# Tuning a nanobody against an SCP2 domain-containing protein

The starting design is a nanobody (VHH) that sits against a helical patch and neighbouring loops of its target, an SCP2 domain-containing protein from Saprospirales.

Target sequence: MTTKEVLMNLPKKVSPDAIEGVNTLFHFNLDGDDGENVTVGIKDGVAYSQEGLEGEPTCVVRAKSDNLMKILKGDMNPMMAVLTGKLKISNQGEMLKYAKLFGLM

Starting nanobody: ELQLVESGGGLVQAGGSLTVSCAASGRTSSNDLMGWSRQAPGKERELVAVILGPPFTSYADTVKGRFTISRDNAKNTLYLQMNSLKPEDTAMYYCAAKLERDPDKTYWGQGTQVTVSG

Structure prediction before any mutation:
């Protein structure tokens, strides 16, 4: 299963009770400017994923696909990945707030 | 531009304790990631601890239960309390920061030497 496929399936894993009333939108950029992009959002408590960059993000996450996959599997600590530049996050507060929902913590 | 200055390194006997500090010059906030890494002679640099805000911490397996990272946001100072020190903890300890406003850059200090003798 690819990193992109994991991100596209994230909405199926989220508990509806945990996201009631939530509005947030994450852009994931995999493998830089020439790579792939996935939007993962929660709009009025409904989670969704979409290929590409849609809407105005509250948080942008940039990583190489292999590194993000290690983080999602629990093989790499996400905060240590941020510190070393393997994971770049535009809004660390927003990331922290929703990290468990997105499998990043 | 942020500058990070470590202090508090020194020689300590195995089983002993030591606290190293990192003073940040310039603006940081609780949403900025800070941490400690170390590099022993002939070894790759290793991340040992990170903190986001006060409550979110993570540690390398090699230091869990012995080291405690903490942060005083009012003083712009990061701490690493090291207990039950072992000779293999001997390294240059570097402070690091990843600012939310500048996600493409990690700031590093010049390091403070910790030496643990058996």
């Amino acid at each position: 299963m690819t990193t992109k496929e994991v991100l596209m399936n994230l909405p199926k894993k989220v508990s509806p009770d945990a996201i009631e009333g939530v509005n947030t939108l994450f852009h994931f950029n995999l493998d830089g400017d020439d790579g792939e992009n996935v939007t993962v959002g929660i709009k009025d408590g409904v989670a969704y994923s979409q290929e590409g960059l849609e809407g105005e993000p509250t948080c942008v996450v940039r990583a190489k696909s292999d590194n993000l996959m290690k983080i999602l599997k629990g093989d790499m600590n996400p905060m240590m990945a941020v510190l070393t530049g393997k994971l770049k996050i535009s809004n660390q507060g927003e990331m922290l707030k929703y990290a468990k929902l997105f499998g990043l913590m | 531009e942020l500058q990070l200055v470590e202090s508090g390194g020194g020689l300590v006997q195995a089983g002993g304790s030591l606290t190293v500090s990192c003073a940040a010059s310039g603006r940081t906030s609780s949403n900025d990631l800070m941490g400690w890494s170390r590099q022993a002679p002939g070894k790759e640099r290793e991340l040992v601890a990170v903190i986001l805000g006060p409550p979110f911490t993570s540690y390398a397996d090699t230091v869990k239960g012995r080291f405690t990272i903490s942060r005083d946001n009012a003083k712009n100072t990061l701490y690493l309390q090291m207990n039950s020190l072992k000779p293999e903890d001997t390294a240059m300890y570097y402070c690091a920061a990843k600012l939310e406003r500048d996600p493409d850059k990690t700031y590093w200090g010049q390091g403070t030497q910790v030496t643990v003798s058996g």

Residues are numbered sequentially along each chain, not by an antibody scheme. Every structure and binding change described here is computed, not measured.

The core of the interface is hydrophobic. Binder L33 in CDR1, framework L47, V50 in CDR2, and A96 and K98 in CDR3 together cover the target's helical M79, M80, V82 and L83. CDR2 residues L52 and F56 rest on target L96.

Polar contacts surround this core. Binder N31 and E100 hydrogen-bond to target Q92, binder S58 to target N77, and binder T106 to the backbone of target L83. Binder D104 forms a salt bridge with target K88.

Each variant makes swaps in the binder, starting from the best design so far, and is compared with that design. Only improvements are carried forward.

## E100->K / D104->W

In CDR3, E100 touches target N91 and hydrogen-bonds to the backbone of Q92 and G93, while D104 pairs with target K88. Replacing both leaves predicted binding about the same, so the starting design stays.

K100 only grazes target Q92, and binder N31 loses its hydrogen bond, but W104 spreads over target R62, K88, I89 and S90. The new packing may offset the lost polar contacts.

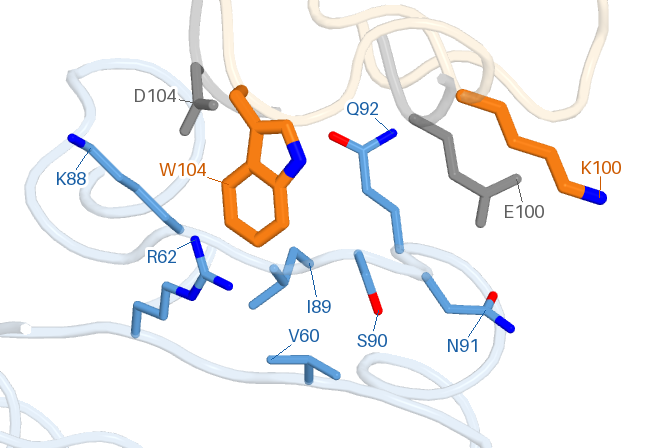
D104->W and E100->K, with old side chains gray, new ones orange, and target residues including R62, K88 and Q92 blue. These views use one predicted model apiece and draw its polar contacts as dashes; the text goes by what most predictions agree on, which may be fewer bonds.

## L52->I / E100->D

L52 in CDR2 lies against target L96, and E100 reaches the target backbone at Q92 and G93. This variant is a better predicted binder and becomes the best design so far.

I52 touches target M79 and Q92 as well as L96. D100 keeps the bond to the target's Q92 backbone, although binder D104 loses its salt bridge. Isoleucine's broader packing is a plausible cause, but neither swap is tested alone.

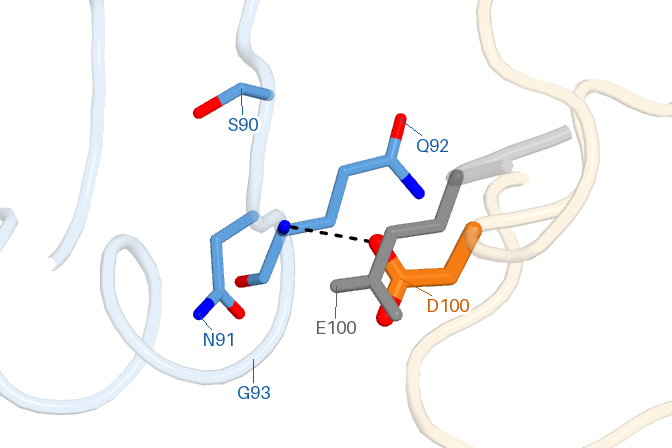
E100->D beside target S90, N91, Q92 and G93.

## S58->D / D100->T

S58 in CDR2 hydrogen-bonds to target N77, and D100 to the backbone of target Q92. Together these swaps are predicted to weaken binding.

D58 keeps its bond, whereas T100 merely rests against target Q92, and binder K98 leaves target L83. The missing backbone bond may matter, though the new charge at 58 could also contribute.

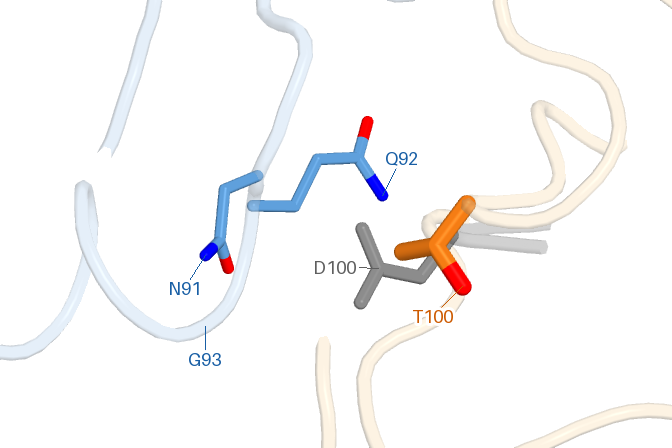
D100->T with target N91, Q92 and G93.

## I52->L / D100->R

I52, which contacts target M79, Q92 and L96, returns to leucine, and D100, bonded to target Q92, becomes arginine. By the model, the result is less likely to bind.

The complex cannot be placed reliably, so there are no new contacts to read. Arginine's side chain cannot accept hydrogen bonds as a carboxylate does, which may be part of the cost.

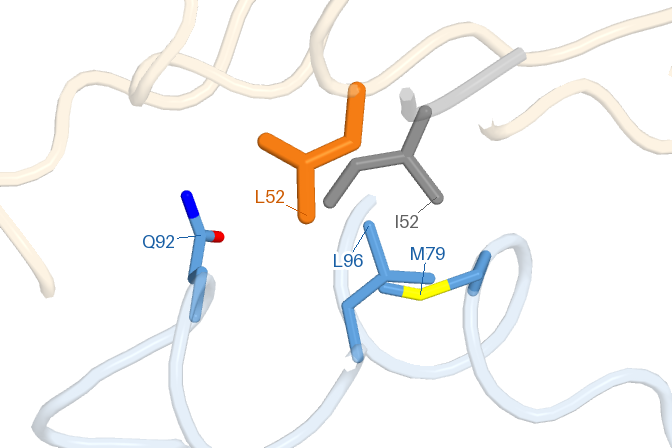
I52->L among target M79, Q92 and L96.

## K98->S

K98 in CDR3 lies along target V82 and L83. With serine here, expected binding is essentially unchanged, and K98 stays.

S98 gives up that packing but hydrogen-bonds to target Q92 through both backbone and side chain, apparently an even trade.

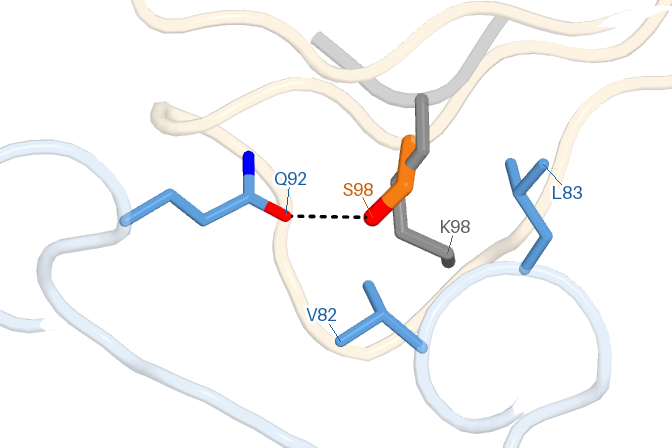
K98->S near target V82, L83 and Q92.

## N31->H / D100->L

N31 in CDR1 touches target G93 and bonds through its backbone to target Q92, which D100 also holds. The variant is a poorer predicted binder.

Its binding geometry is uncertain. Leucine would put a nonpolar side chain beside polar backbone groups, a likely penalty, but the histidine's effect cannot be separated out.

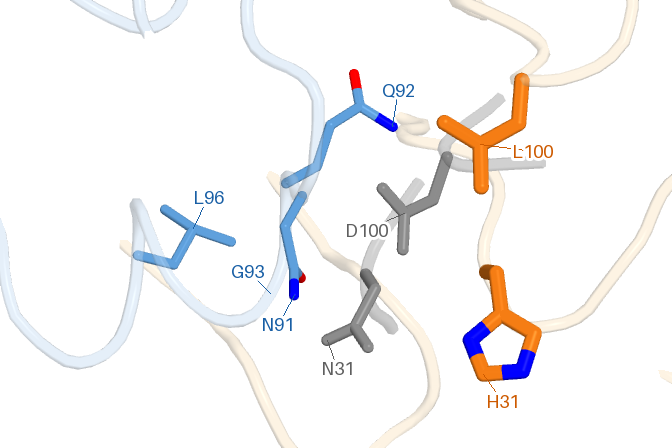
D100->L and N31->H around target N91, Q92, G93 and L96.

## L33->F / I52->L

L33 covers target M79, V82 and L83, while I52 meets target M79, Q92 and L96. A weaker binder is expected from this pair.

F33 reaches target Q92 and M105 but leaves L83, and L52 shifts to target L96 and M105. Despite gains nearby, the rearranged core seems to fit the helical patch less well.

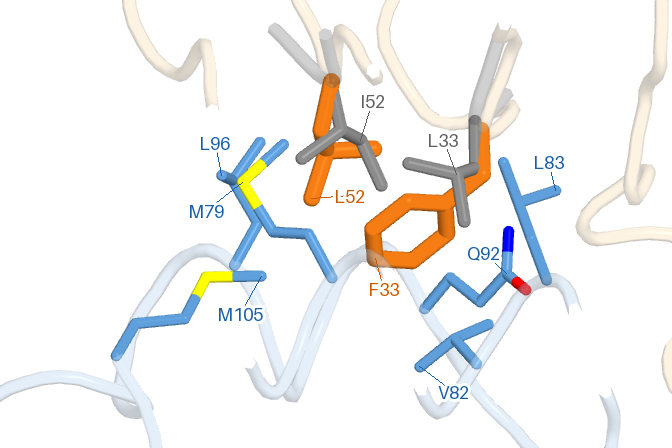
L33->F and I52->L against target M79, V82, L83, Q92, L96 and M105.

## D32->L / L33->D

In CDR1, D32 only brushes target Q92, whereas L33 sits on target M79, V82 and L83. Exchanging their side chains is predicted to weaken binding.

No dependable arrangement of the complex emerges. Aspartate at 33 would face a hydrophobic surface, and stripping water from a charge there is probably costly.

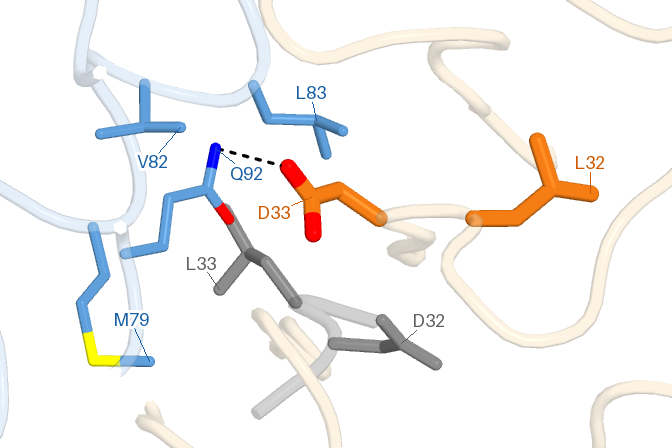
L33->D and D32->L with target M79, V82, L83 and Q92.

## D100->Y

D100 leans on target Q92 and hydrogen-bonds to its backbone. Tyrosine makes the nanobody less likely to bind, by the model.

The modelled placement is too uncertain to interpret. Still, this single swap suggests that a bulky ring substitutes poorly for the small carboxylate.

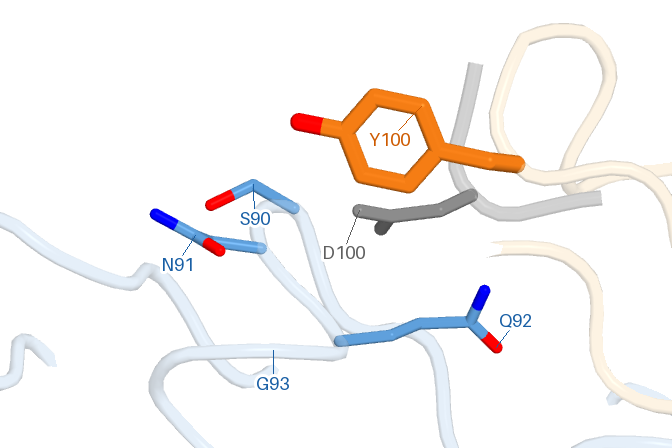
D100->Y beside target S90, N91, Q92 and G93.

## L33->P / S58->T

L33 contacts target M79, V82 and L83, and S58 bonds to target N77. Predicted binding holds about level, and neither swap is kept.

P33 touches only target V82 and Q92. T58 keeps its bond and adds packing on target N77, M79 and M80, while binder D104 regains its salt bridge. These gains may compensate for the coverage lost at 33.

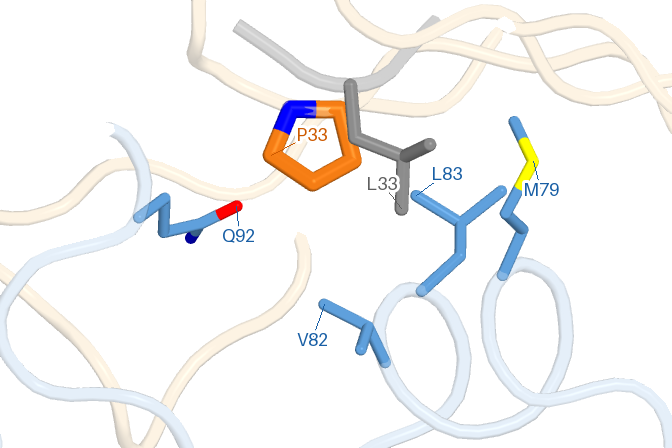
L33->P near target M79, V82, L83 and Q92.

## S30->K

S30 in CDR1 has no lasting contact with the target. Lysine makes no real difference to predicted binding, so serine remains.

K30 finds no steady partner either, which probably explains the indifference.

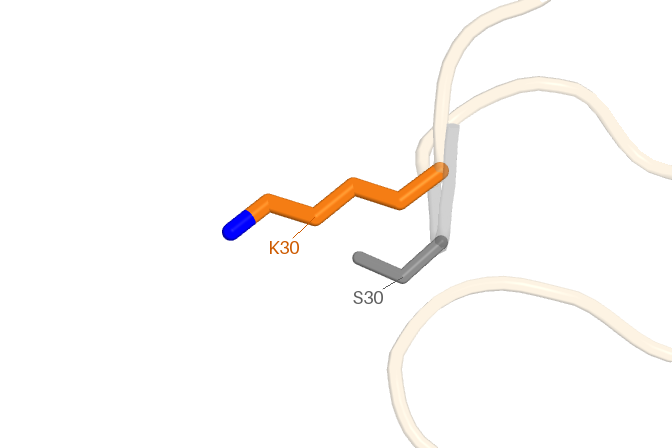
S30->K, with no target residue near enough to draw.

## R101->Y

R101 in CDR3 does not consistently touch the target. Tyrosine is predicted to strengthen binding, and it joins I52 and D100 in the best design so far.

Y101 settles against target N91. Binder P103 now meets target K88 and I89, and the backbone of binder K98 bonds to target Q92. The ring may help seat CDR3 along this target loop.

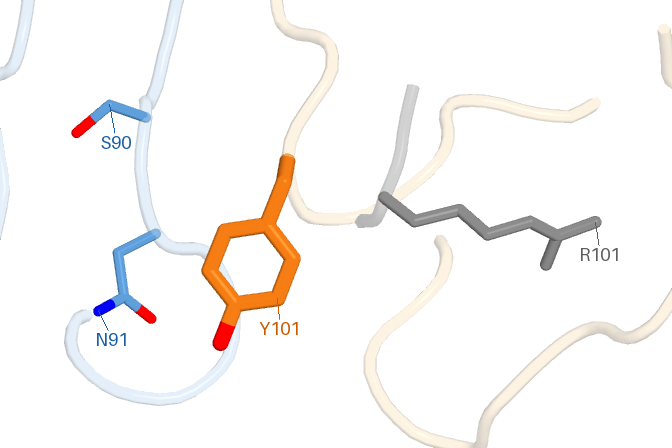
R101->Y next to target S90 and N91.

## I52->P / F56->S

In CDR2, I52 now covers target M79 and L96, and F56 covers target L96 and M105. This variant is a far poorer predicted binder.

P52 retains only target L96, and S56 has no stable contact. Binder L33 and L47 also lose target L83, and binder V50 loses target M80. Removing hydrophobic bulk here appears to loosen the wider core.

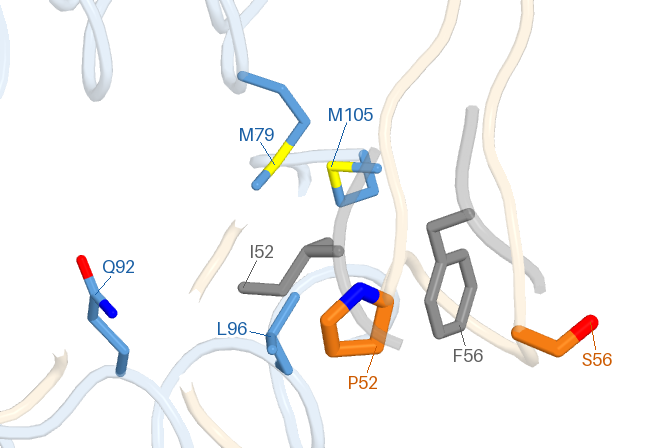
I52->P and F56->S with target M79, Q92, L96 and M105.

## P103->Y

P103 in CDR3 rests on target K88 and I89. The tyrosine variant is expected to be a weaker binder.

Y103 keeps those partners and adds target R62 and S90, so the contacts do not explain the loss. Perhaps proline's rigidity helps hold the loop in shape.

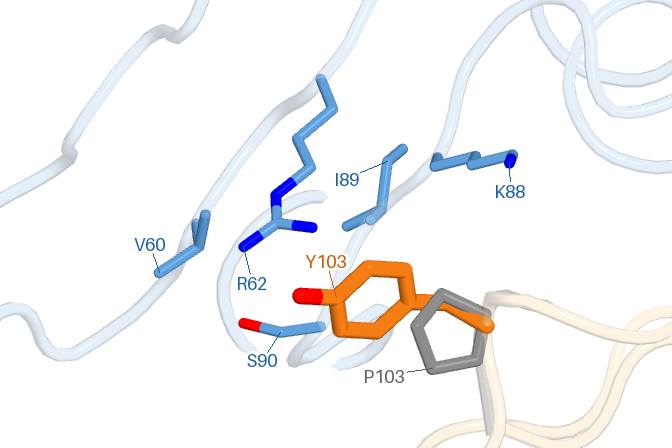
P103->Y beside target V60, R62, K88, I89 and S90.

## D100->E / Y101->H

D100 now bonds to the backbone of target Q92 and G93, and Y101 lies on target N91. By the model, this variant is more likely to bind, and both swaps enter the best design so far.

E100 makes a backbone-to-backbone hydrogen bond with target Q92 and still bonds to G93. H101 keeps the packing on target N91 and adds a hydrogen bond to the S90 backbone. The pair probably matches this stretch of main chain better, though neither swap can take sole credit.

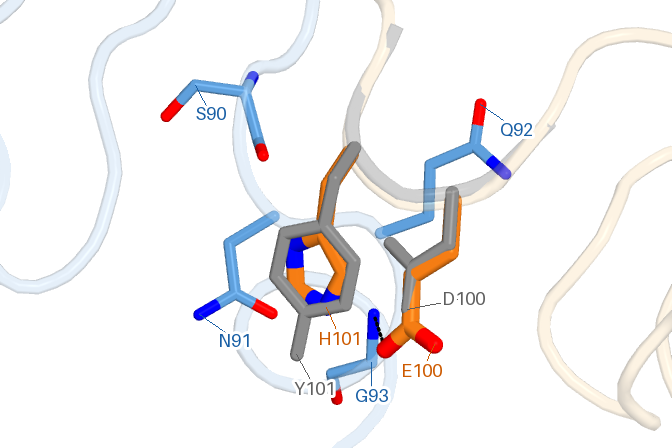
D100->E and Y101->H along target S90, N91, Q92 and G93.

## H101->S

H101 touches target N91 and bonds to the backbone of S90. Serine is predicted to weaken binding sharply.

S101 holds neither contact. Binder E100 loses its backbone-to-backbone bond, though its side chain bonds to target Q92, and binder P103 leaves target K88. Serine seems too short to brace CDR3 against the target loop.

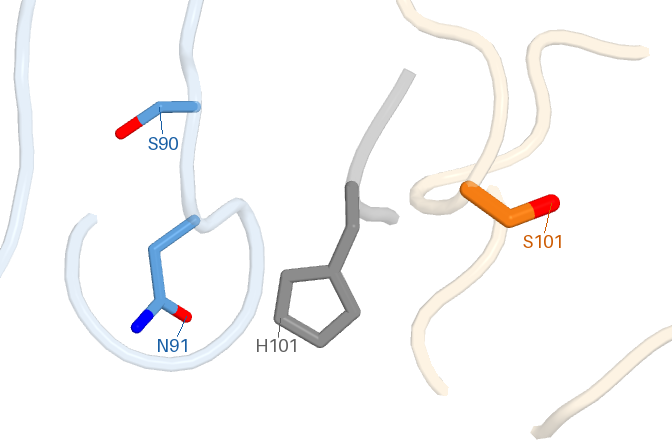
H101->S near target S90 and N91.

## D32->E / I52->L

D32 has only a glancing contact with target Q92, while I52 sits on target M79 and L96. The expected result is a much weaker binder.

E32 remains peripheral, and L52 trades target M79 for Q92. Binder N31 loses its hold on target Q92 and G93, and binder F56 leaves target M105. Even conservative swaps can apparently unsettle their neighbours, and either could be responsible.

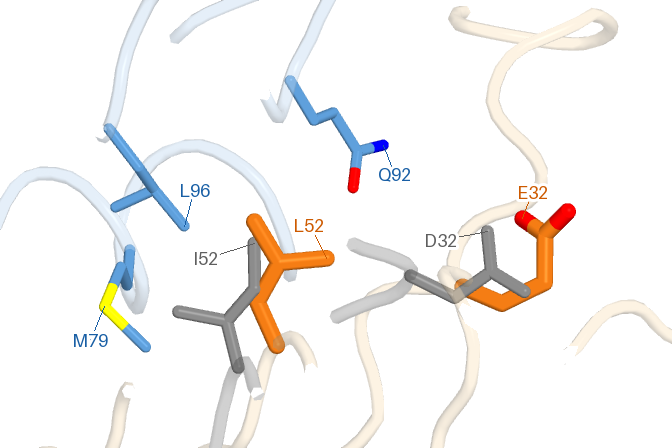
I52->L and D32->E with target M79, Q92 and L96.

## V50->Y / L99->N

V50 in CDR2 nestles against target M79 and M80, and L99 in CDR3 scarcely reaches target Q92. The model makes this variant far less likely to bind.

Y50 touches only target M79, N99 stays marginal, and binder E100 loses its bond to target G93. Tyrosine may be too large for the core, or L99 may support the shape of CDR3.

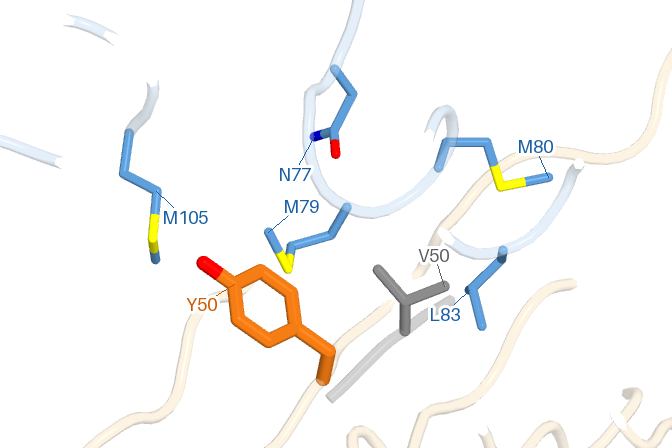
V50->Y among target N77, M79, M80, L83 and M105.

## E100->T

E100 lies against target Q92 and bonds to the backbone of Q92 and G93. Threonine gives a much poorer predicted binder.

T100 touches target N91 and hydrogen-bonds to Q92, but the bonds to the target backbone disappear. Binder H101 also loses target S90 and N91, suggesting that glutamate helps position its neighbour.

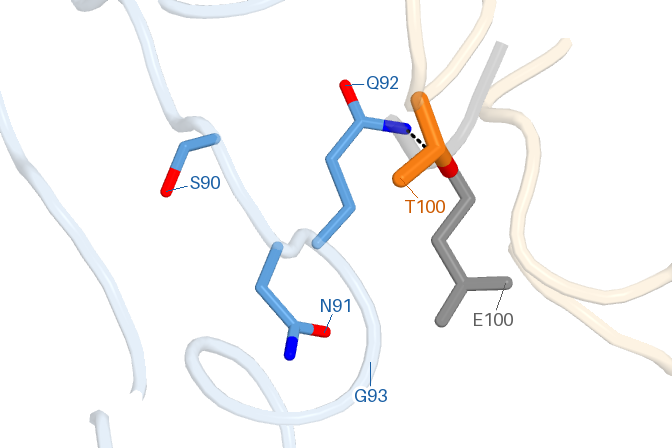
E100->T beside target S90, N91, Q92 and G93.

## The final design: L52->I / R101->H

The best design overall is the D100->E / Y101->H variant. Because position 100 returns to glutamate, it differs from the start only by L52->I / R101->H. It is a far better predicted binder than the start, with a confidently modelled interface.

Final sequence: ELQLVESGGGLVQAGGSLTVSCAASGRTSSNDLMGWSRQAPGKERELVAVIIGPPFTSYADTVKGRFTISRDNAKNTLYLQMNSLKPEDTAMYYCAAKLEHDPDKTYWGQGTQVTVSG

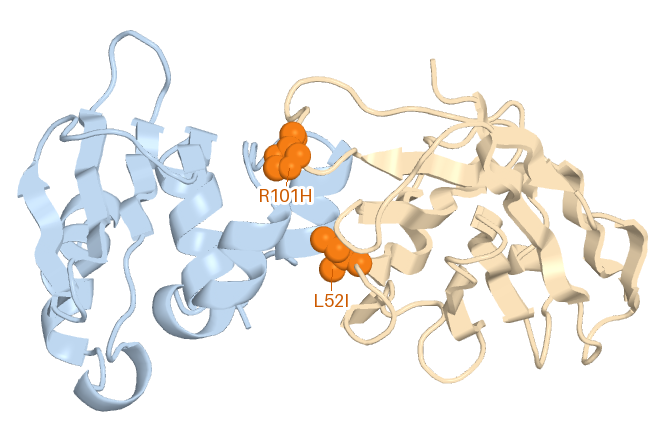
The whole final complex, with the target pale blue, the binder pale orange, and the changed side chains I52 and H101 as orange spheres.

## What this target wants from a binder

The predictions favor closely fitted hydrophobic side chains over target M79, M80, V82, L83 and L96, supplied by binder L33, L47, V50, I52 and F56. Every return to leucine at 52 fares worse, though always alongside another swap. Other paired swaps argue against a charge at 33, aromatic rings at 33 or 50, and shrinking 52 and 56 together.

Along target S90 to G93, the predictions favor partners for the backbone: an acidic residue at binder 100 and a ring at 101, best combined as glutamate and histidine. Threonine or tyrosine at 100 and serine at 101 are choices to avoid. Losing the acid is tolerated only in the variant that also adds W104.

At the rim, binder P103 is preferred to tyrosine, D104 forms salt bridges with target R62 and K88, and a small polar side chain at 58 serves target N77. Binder positions 30 and 98 tolerate the swaps tried. Extra contacts alone do not ensure stronger predicted binding, so the priority is to keep the hydrophobic fit and the backbone hydrogen bonds together.